Designing a minibinder for tRNA 2-thiouridine synthesizing protein C

The target is tRNA 2-thiouridine synthesizing protein C from Simiduia. Its site combines the edge of a β-sheet with a neighboring helix that is charged at one end and hydrophobic at the other.

Target sequence: MQPITTPKKLLFIFTHAGTTDLRAKEGLDALLAAAAFEQSISVVFMGDGVWTLHSPSNPGALGLPAINKQLPALSLYGIDKLYAISTDISQRHISCALENLCLIDDQQLTALIREASQVLRF

Starting binder, 91 residues: GPPPNIIDFSNPEAYNFAPPILDDDKLPPGKELYQFVIQGHFALLSTDDKIKFLEKTLEYYLNDDELSDEQKKIAKEKFEKIIDIFKARRQ

Modelled complex:
Amino acid sequence: MQPITTPKKLLFIFTHAGTTDLRAKEGLDALLAAAAFEQSISVVFMGDGVWTLHSPSNPGALGLPAINKQLPALSLYGIDKLYAISTDISQRHISCALENLCLIDDQQLTALIREASQVLRF
Amino acid sequence: GPPPNIIDFSNPEAYNFAPPILDDDKLPPGKELYQFVIQGHFALLSTDDKIKFLEKTLEYYLNDDELSDEQKKIAKEKFEKIIDIFKARRQ
Repeated sequence: MQPITTPKKLLFIFTHAGTTDLRAKEGLDALLAAAAFEQSISVVFMGDGVWTLHSPSNPGALGLPAINKQLPALSLYGIDKLYAISTDISQRHISCALENLCLIDDQQLTALIREASQVLRF
Repeated sequence: GPPPNIIDFSNPEAYNFAPPILDDDKLPPGKELYQFVIQGHFALLSTDDKIKFLEKTLEYYLNDDELSDEQKKIAKEKFEKIIDIFKARRQ
């Protein structure tokens, strides 16, 4: 089955928390639009971007926007290569419910960047 | 291979290129449509213009004689799912 466009390896990197920075929202929008074009997509959360993954036990405690509720649906749009930097997760005590999240280190991040034809950092 | 092209939206210079004008008479040709997303132009659109872009892109692909009926069916399914997400945000 041939794709509509020539496939490229895209890497989306989220470095800002989705609750306080419009860049994370615009990044999610760009990610969703890219999925419509049948691109090979990988997503990395690092730094303060890992807060977007946090699923608090008390839903009202952090006042988080609906962005974290959209993350489980990403696989329905063909986005299932999700990564986060392990030390950023542990240092912030992030509680993430996503079953398909793969924790990586800096060497693995470097490999993802090296393999990507286009990187978008938010 | 060549080094990746990195677009960093935390750098204000990433916003220096103008998005294409989305009027009723203009839509970027075929393969250039995904460049509009990858280069950041899509991210800068209003919600209404994001919907307009996606709907016009789908119309372009459904009228593309070089796409098979199966490719058009797949495009319709994917684009409509994504369009519905943005339409829900207008509530």

The binder lays a short strand alongside target V119 to R121, while its helices and loops cover the target helix from E26 to F37. All structures and binding effects here are computed, and confirming them would take experiments.

1. Binder L33 grazes target F37, K50 forms a salt bridge with target D29 near target K25, and L67 rests on target I4. What do L33->V, K50->A and L67->Y do together? They make a far poorer predicted binder, which the model cannot place reliably. Losing the salt bridge may contribute, though the substitutions cannot be separated.

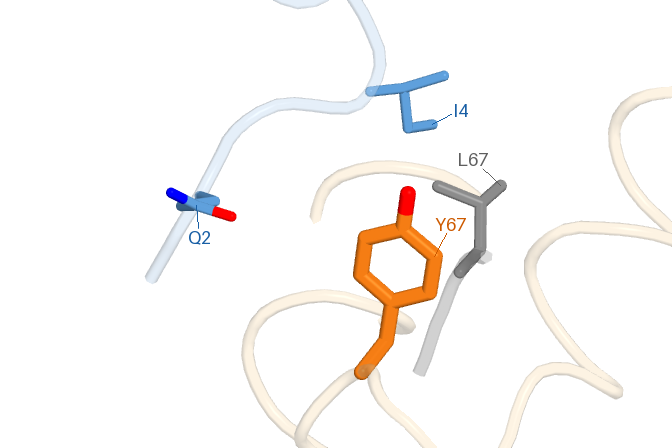
L67->Y laid onto the earlier pose near target Q2 and I4, with the old side chain gray, the new one orange and target residues blue. Throughout, dashed lines are the polar contacts of just the one model drawn; the text goes by what most predictions agree on, which may be fewer bonds.

2. Binder F42, in a loop, lies against target D29 and A33. How does the starting design respond to F42->N? The substitution is predicted to be severely damaging, and no dependable binding mode emerges. A small, polar asparagine probably cannot cover the helix surface as the ring does.

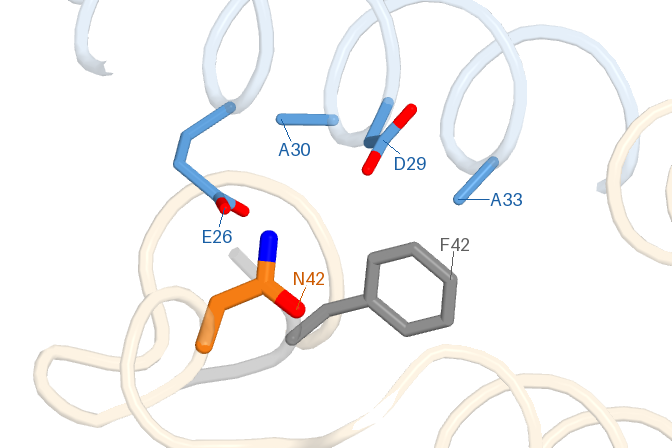
F42->N laid onto the earlier pose beside target E26, D29, A30 and A33.

3. In the binder's first helix, Y34 contacts target F37 and I38 brushes target L10, Q118 and L120, while F53 in the second has no stable partner. What follows from Y34->N, I38->S and F53->A? The calculation disfavors the set relative to the start. Its placement is uncertain, perhaps because shrinking three bulky side chains removes packing at the interface or within the binder.

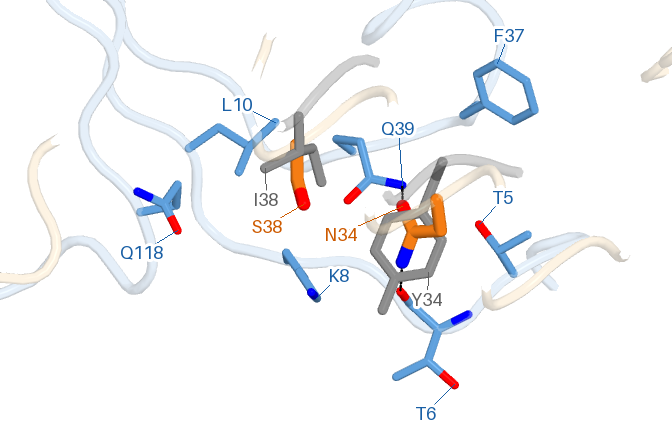
Y34->N and I38->S with target K8, L10, F37, Q39 and Q118.

4. Binder A75, in the third helix, just reaches target I4. Does A75->I matter? It is predicted to improve binding and is carried forward. The isoleucine has no consistent target contact, but binder Y34 gains a hydrogen bond to target Q39, and binder K50 is no longer near the like-charged target K25. The benefit may therefore be indirect.

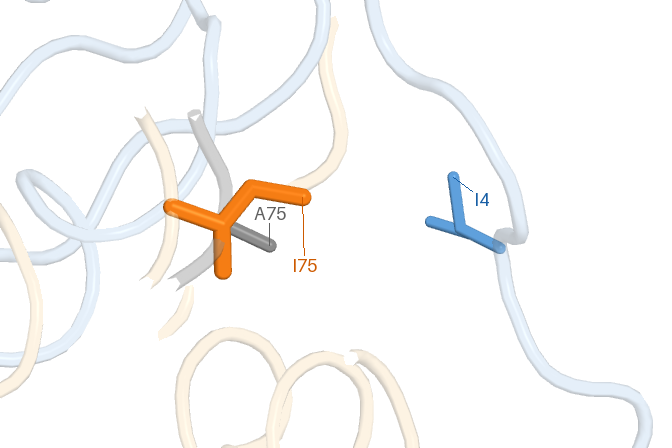
A75->I near target I4.

5. Binder I6, in the strand, rests on target V119; in the third helix, K78 skims target A36 and E38, and F79 contacts target A36. How do I6->S, K78->Y and F79->A fare? The variant is a poorer predicted binder than the best design so far. S6 hardly reaches target V119, Y78 meets target M1 and Y77, and A79 touches target F37. Thinner strand packing and the loss of binder Y34's hydrogen bond to target Q39 are plausible costs.

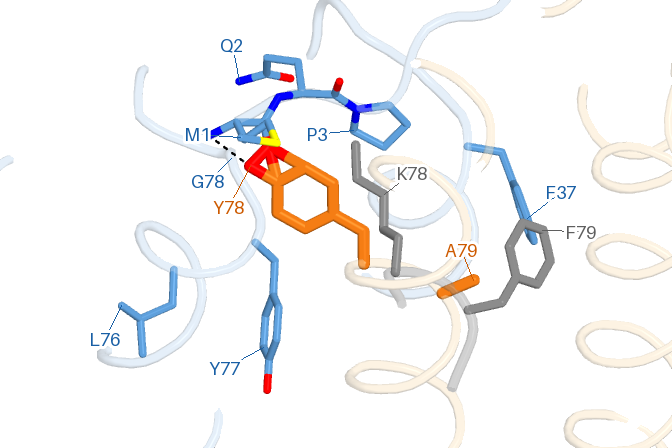
K78->Y and F79->A with target M1, F37 and Y77.

6. Binder D8 pairs with the positive target R121, K78 lightly touches target A36 and E38, and I82 sits against target L32, A36 and Y77. What comes of D8->I, K78->Q and I82->V? By the model, the variant is far less likely to bind. No reliable complex forms, possibly because a salt bridge and some hydrophobic bulk disappear together.

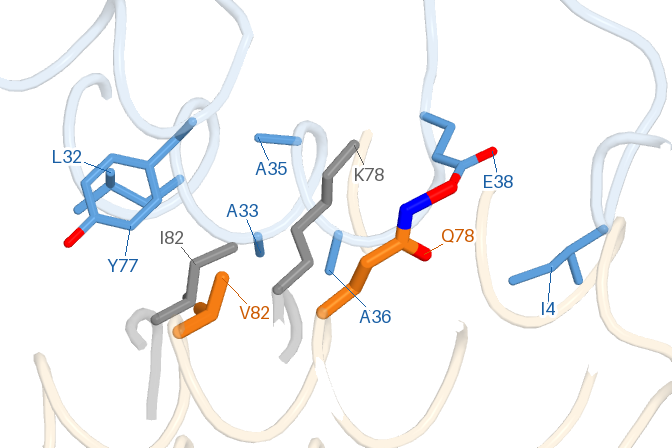
I82->V and K78->Q with target L32, A36, E38 and Y77.

7. Binder Y15 hydrogen-bonds to target E26, I38 contacts target L10, and loop residue A43 touches target E26 and F122. What is the effect of Y15->N, I38->M and A43->V? They are predicted to impair binding greatly, leaving the binder's position unresolved. Asparagine may be too short to reach target E26, or methionine may fit poorly.

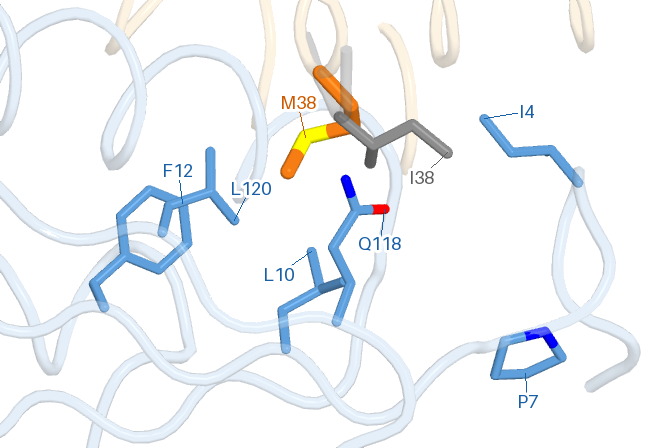
I38->M near target L10, Q118 and L120.

8. Binder I6 lies on target V119, G30 in the first helix has no regular contact, and T57 in the second grazes target F37. Where do I6->T, G30->L and T57->G lead? They give a far better predicted binder, and all are kept. T6 holds the contact with target V119, while L30 and G57 only brush target F37. Elsewhere, binder I7 gains packing against target L120, and binder S10 a hydrogen bond to target R23. The strand region may sit better, but no single substitution can be credited.

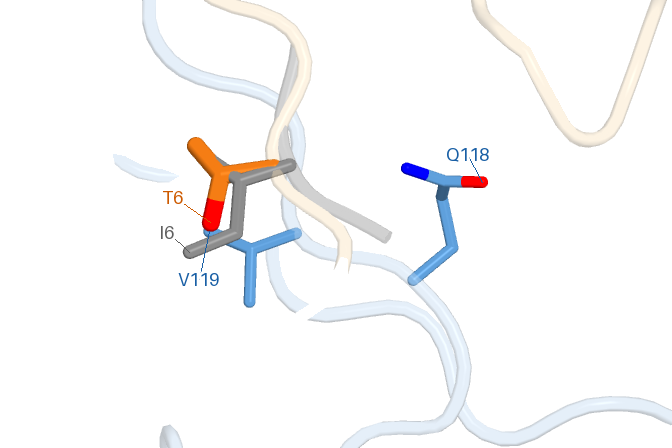
I6->T beside target Q118 and V119.

9. Binder N16, in a loop, has no lasting contact, Y34 touches target T5 and K8 and hydrogen-bonds to target T6 and Q39, and F79 covers target A36 and F37. How are N16->K, Y34->Q and F79->N received? The calculation favors them, and they join the best design so far. K16 stays free, Q34 hydrogen-bonds to target T5 and contacts target F37, and N79 hydrogen-bonds to the backbone of target A36. Binder L30 and L54 settle on target F37 and A33, respectively, suggesting that replacing the rings with amides lets the helices fit more closely.

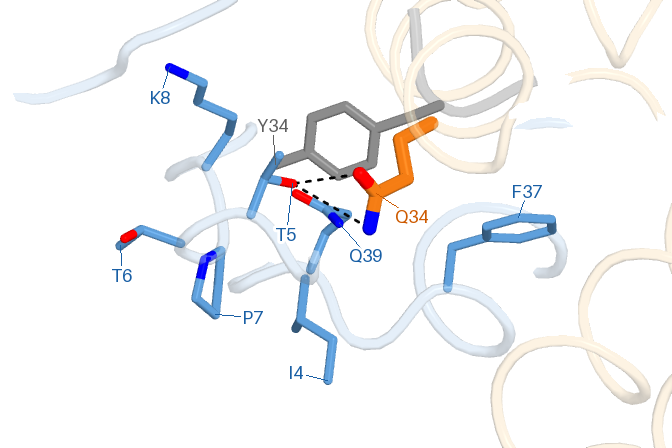
Y34->Q with target T5, T6, K8, F37 and Q39.

10. Binder L33 contacts target F37, A43 touches target E26, and Y60 in the second helix has no stable partner. What happens with L33->A, A43->V and Y60->H? They are predicted to be tolerated, with no clear gain, and are not kept. A33 of the binder still meets target F37, V43 adds target A30 and F122, and H60 remains free. Valine's acceptance here suggests that round 7 suffered from its other substitutions, although the background differs.

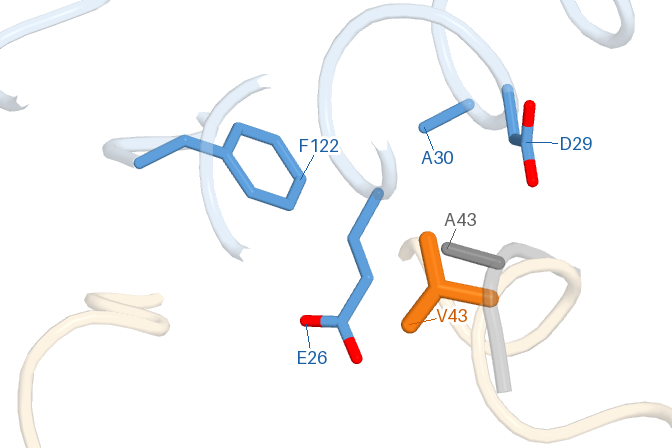
A43->V with target E26, D29, A30 and F122.

11. Binder D8 and R89 form salt bridges with target R121 and D29, respectively, and I82 nestles among target L32, A35, A36 and Y77. What do D8->S, I82->R and R89->S bring? The calculation strongly disfavors them. S8 hydrogen-bonds to target R121, S89 loses touch with the target, and R82 bonds to the backbone of target Y77 but leaves target L32. The new hydrogen bonds probably cannot repay the lost charge pairs and hydrophobic contact.

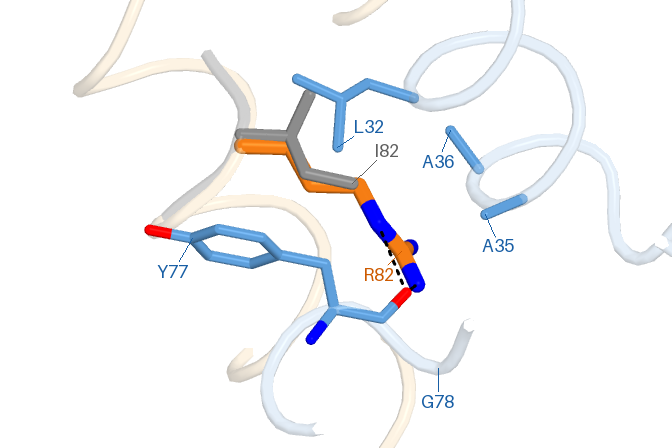
I82->R among target L32, A35, A36 and Y77.

12. Binder S10 hydrogen-bonds to target R23, A43 meets target E26, and R89 pairs with target D29 close to target K25. How do S10->T, A43->V and R89->Q compare? Predicted binding is about unchanged, so the best design so far stands. T10 contacts target H16, R23 and F122, V43 again adds target A30 and F122, and Q89 hydrogen-bonds to target K25. These gains may offset the salt bridges lost at binder positions 8 and 89.

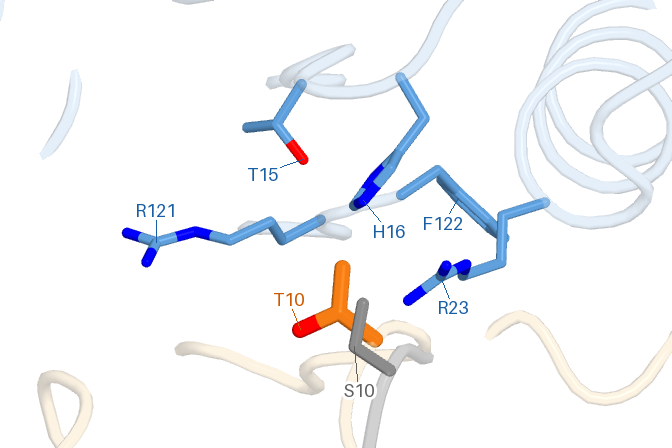
S10->T with target H16, R23 and F122.

13. Binder D8 pairs with target R121, S10 bonds to target R23, and F53 leans on target F37. What results from D8->T, S10->Y and F53->Y? This variant is less likely to bind, by the model. T8 only skims the target strand, Y10 moves to target E26, and Y53 retains target F37. Binder N5 loses its backbone hydrogen bonds to target Q118 and V119, which suggests that the strand pairing frays.

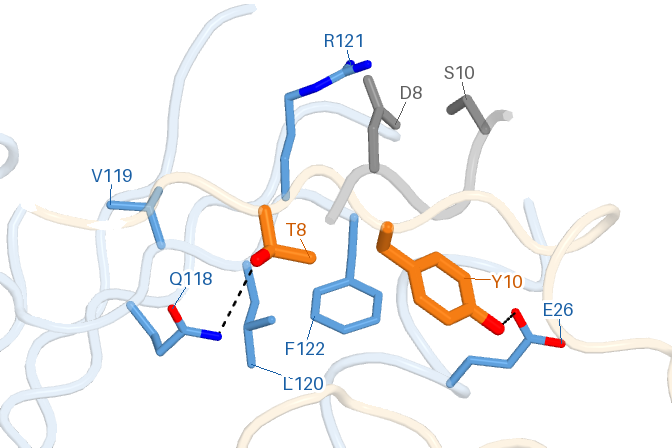
S10->Y and D8->T near target E26, V119 and R121, with the old binder laid onto the new pose.

14. Binder F42 covers target D29 and A33, N79 bonds to the backbone of target A36, and I82 contacts target L32, A35, A36 and Y77. How does the design take F42->L, N79->V and I82->P? It becomes a much poorer predicted binder. L42 touches target A30 and A33, V79 meets target F37 without the hydrogen bond, and P82 keeps only target Y77. Besides shedding contacts, proline probably distorts the third helix.

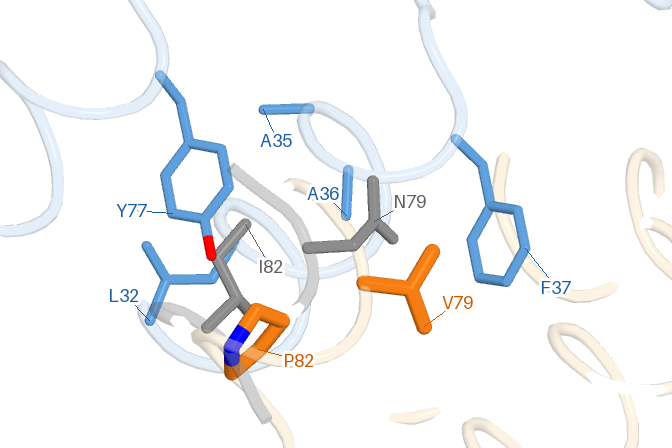
I82->P and N79->V with target L32, A35, A36, F37 and Y77.

15. Binder L30 rests on target F37, K50 pairs with target D29, and K78 pairs with target E38 while contacting target Y77 and the backbone of target A35. What do L30->M, K50->L and K78->D change? They are predicted to be highly damaging, and the model finds no convincing arrangement. Both lysine charges disappear, and aspartate may repel target E38.

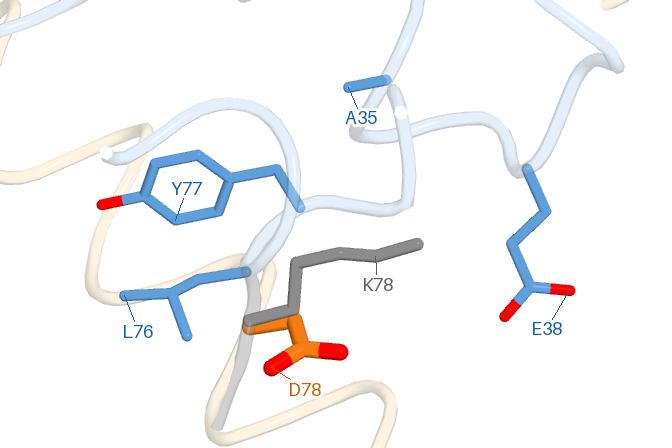
K78->D near target A35, E38, L76 and Y77.

16. Binder Y61, in the second helix, lies against target F37 and E38 and hydrogen-bonds to the former's backbone. What does Y61->Q do? It is predicted to be tolerated, with little change, and is not adopted. Q61 bonds to the backbone of target A36 instead, so a hydrogen-bond donor without a ring may suffice.

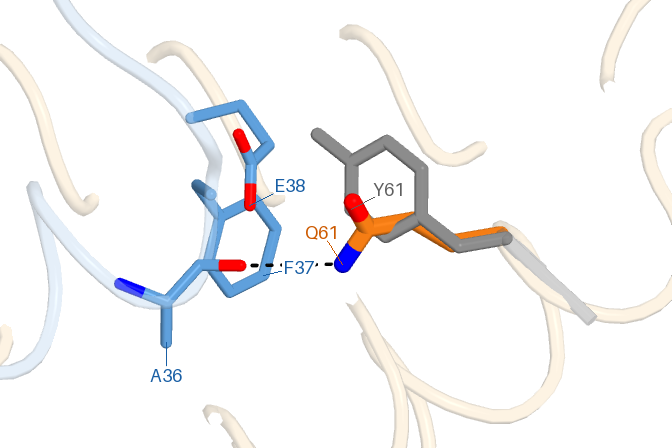
Y61->Q with target A36, F37 and E38.

The best design overall comes from round 9 and is a far better predicted binder than the start, with a confidently modelled interface. It carries I6->T, N16->K, G30->L, Y34->Q, T57->G, A75->I and F79->N.

Final sequence: GPPPNTIDFSNPEAYKFAPPILDDDKLPPLKELQQFVIQGHFALLSTDDKIKFLEKGLEYYLNDDELSDEQKKIIKEKNEKIIDIFKARRQ

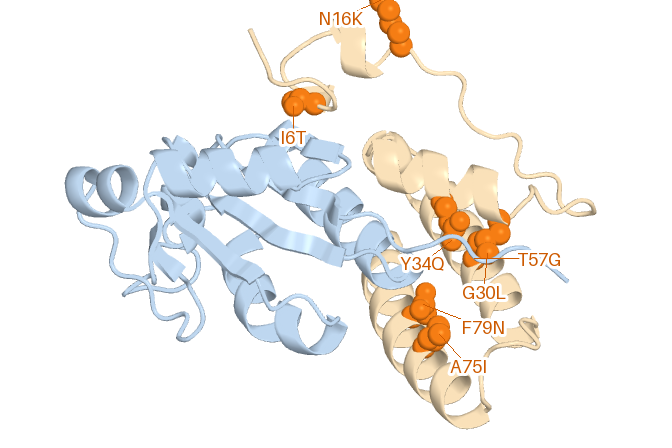
The final complex, with the target pale blue, the binder pale orange and side chains that differ from the start as orange spheres.

The predictions favor a binder strand paired through its backbone with target V119 and R121, with a β-branched residue at binder position 6, aspartate at 8 and a small hydroxyl side chain at 10. Along the target helix, they favor hydrophobic cover: binder F42 over target A33, binder I82 against target L32 and Y77, and nonpolar side chains around target F37. Amides at binder positions 34 and 79 suit nearby polar groups, while binder K50 and K78 complement target D29 and E38. Isoleucine is favored at binder position 75, apparently indirectly, and positions 43, 60 and 61 allow some variation.

The clearest thing to avoid, by the calculation, is a small polar residue in place of binder F42. Sets that replace binder D8, K50, K78 or I82 are also consistently disfavored, although none of those substitutions is tested alone.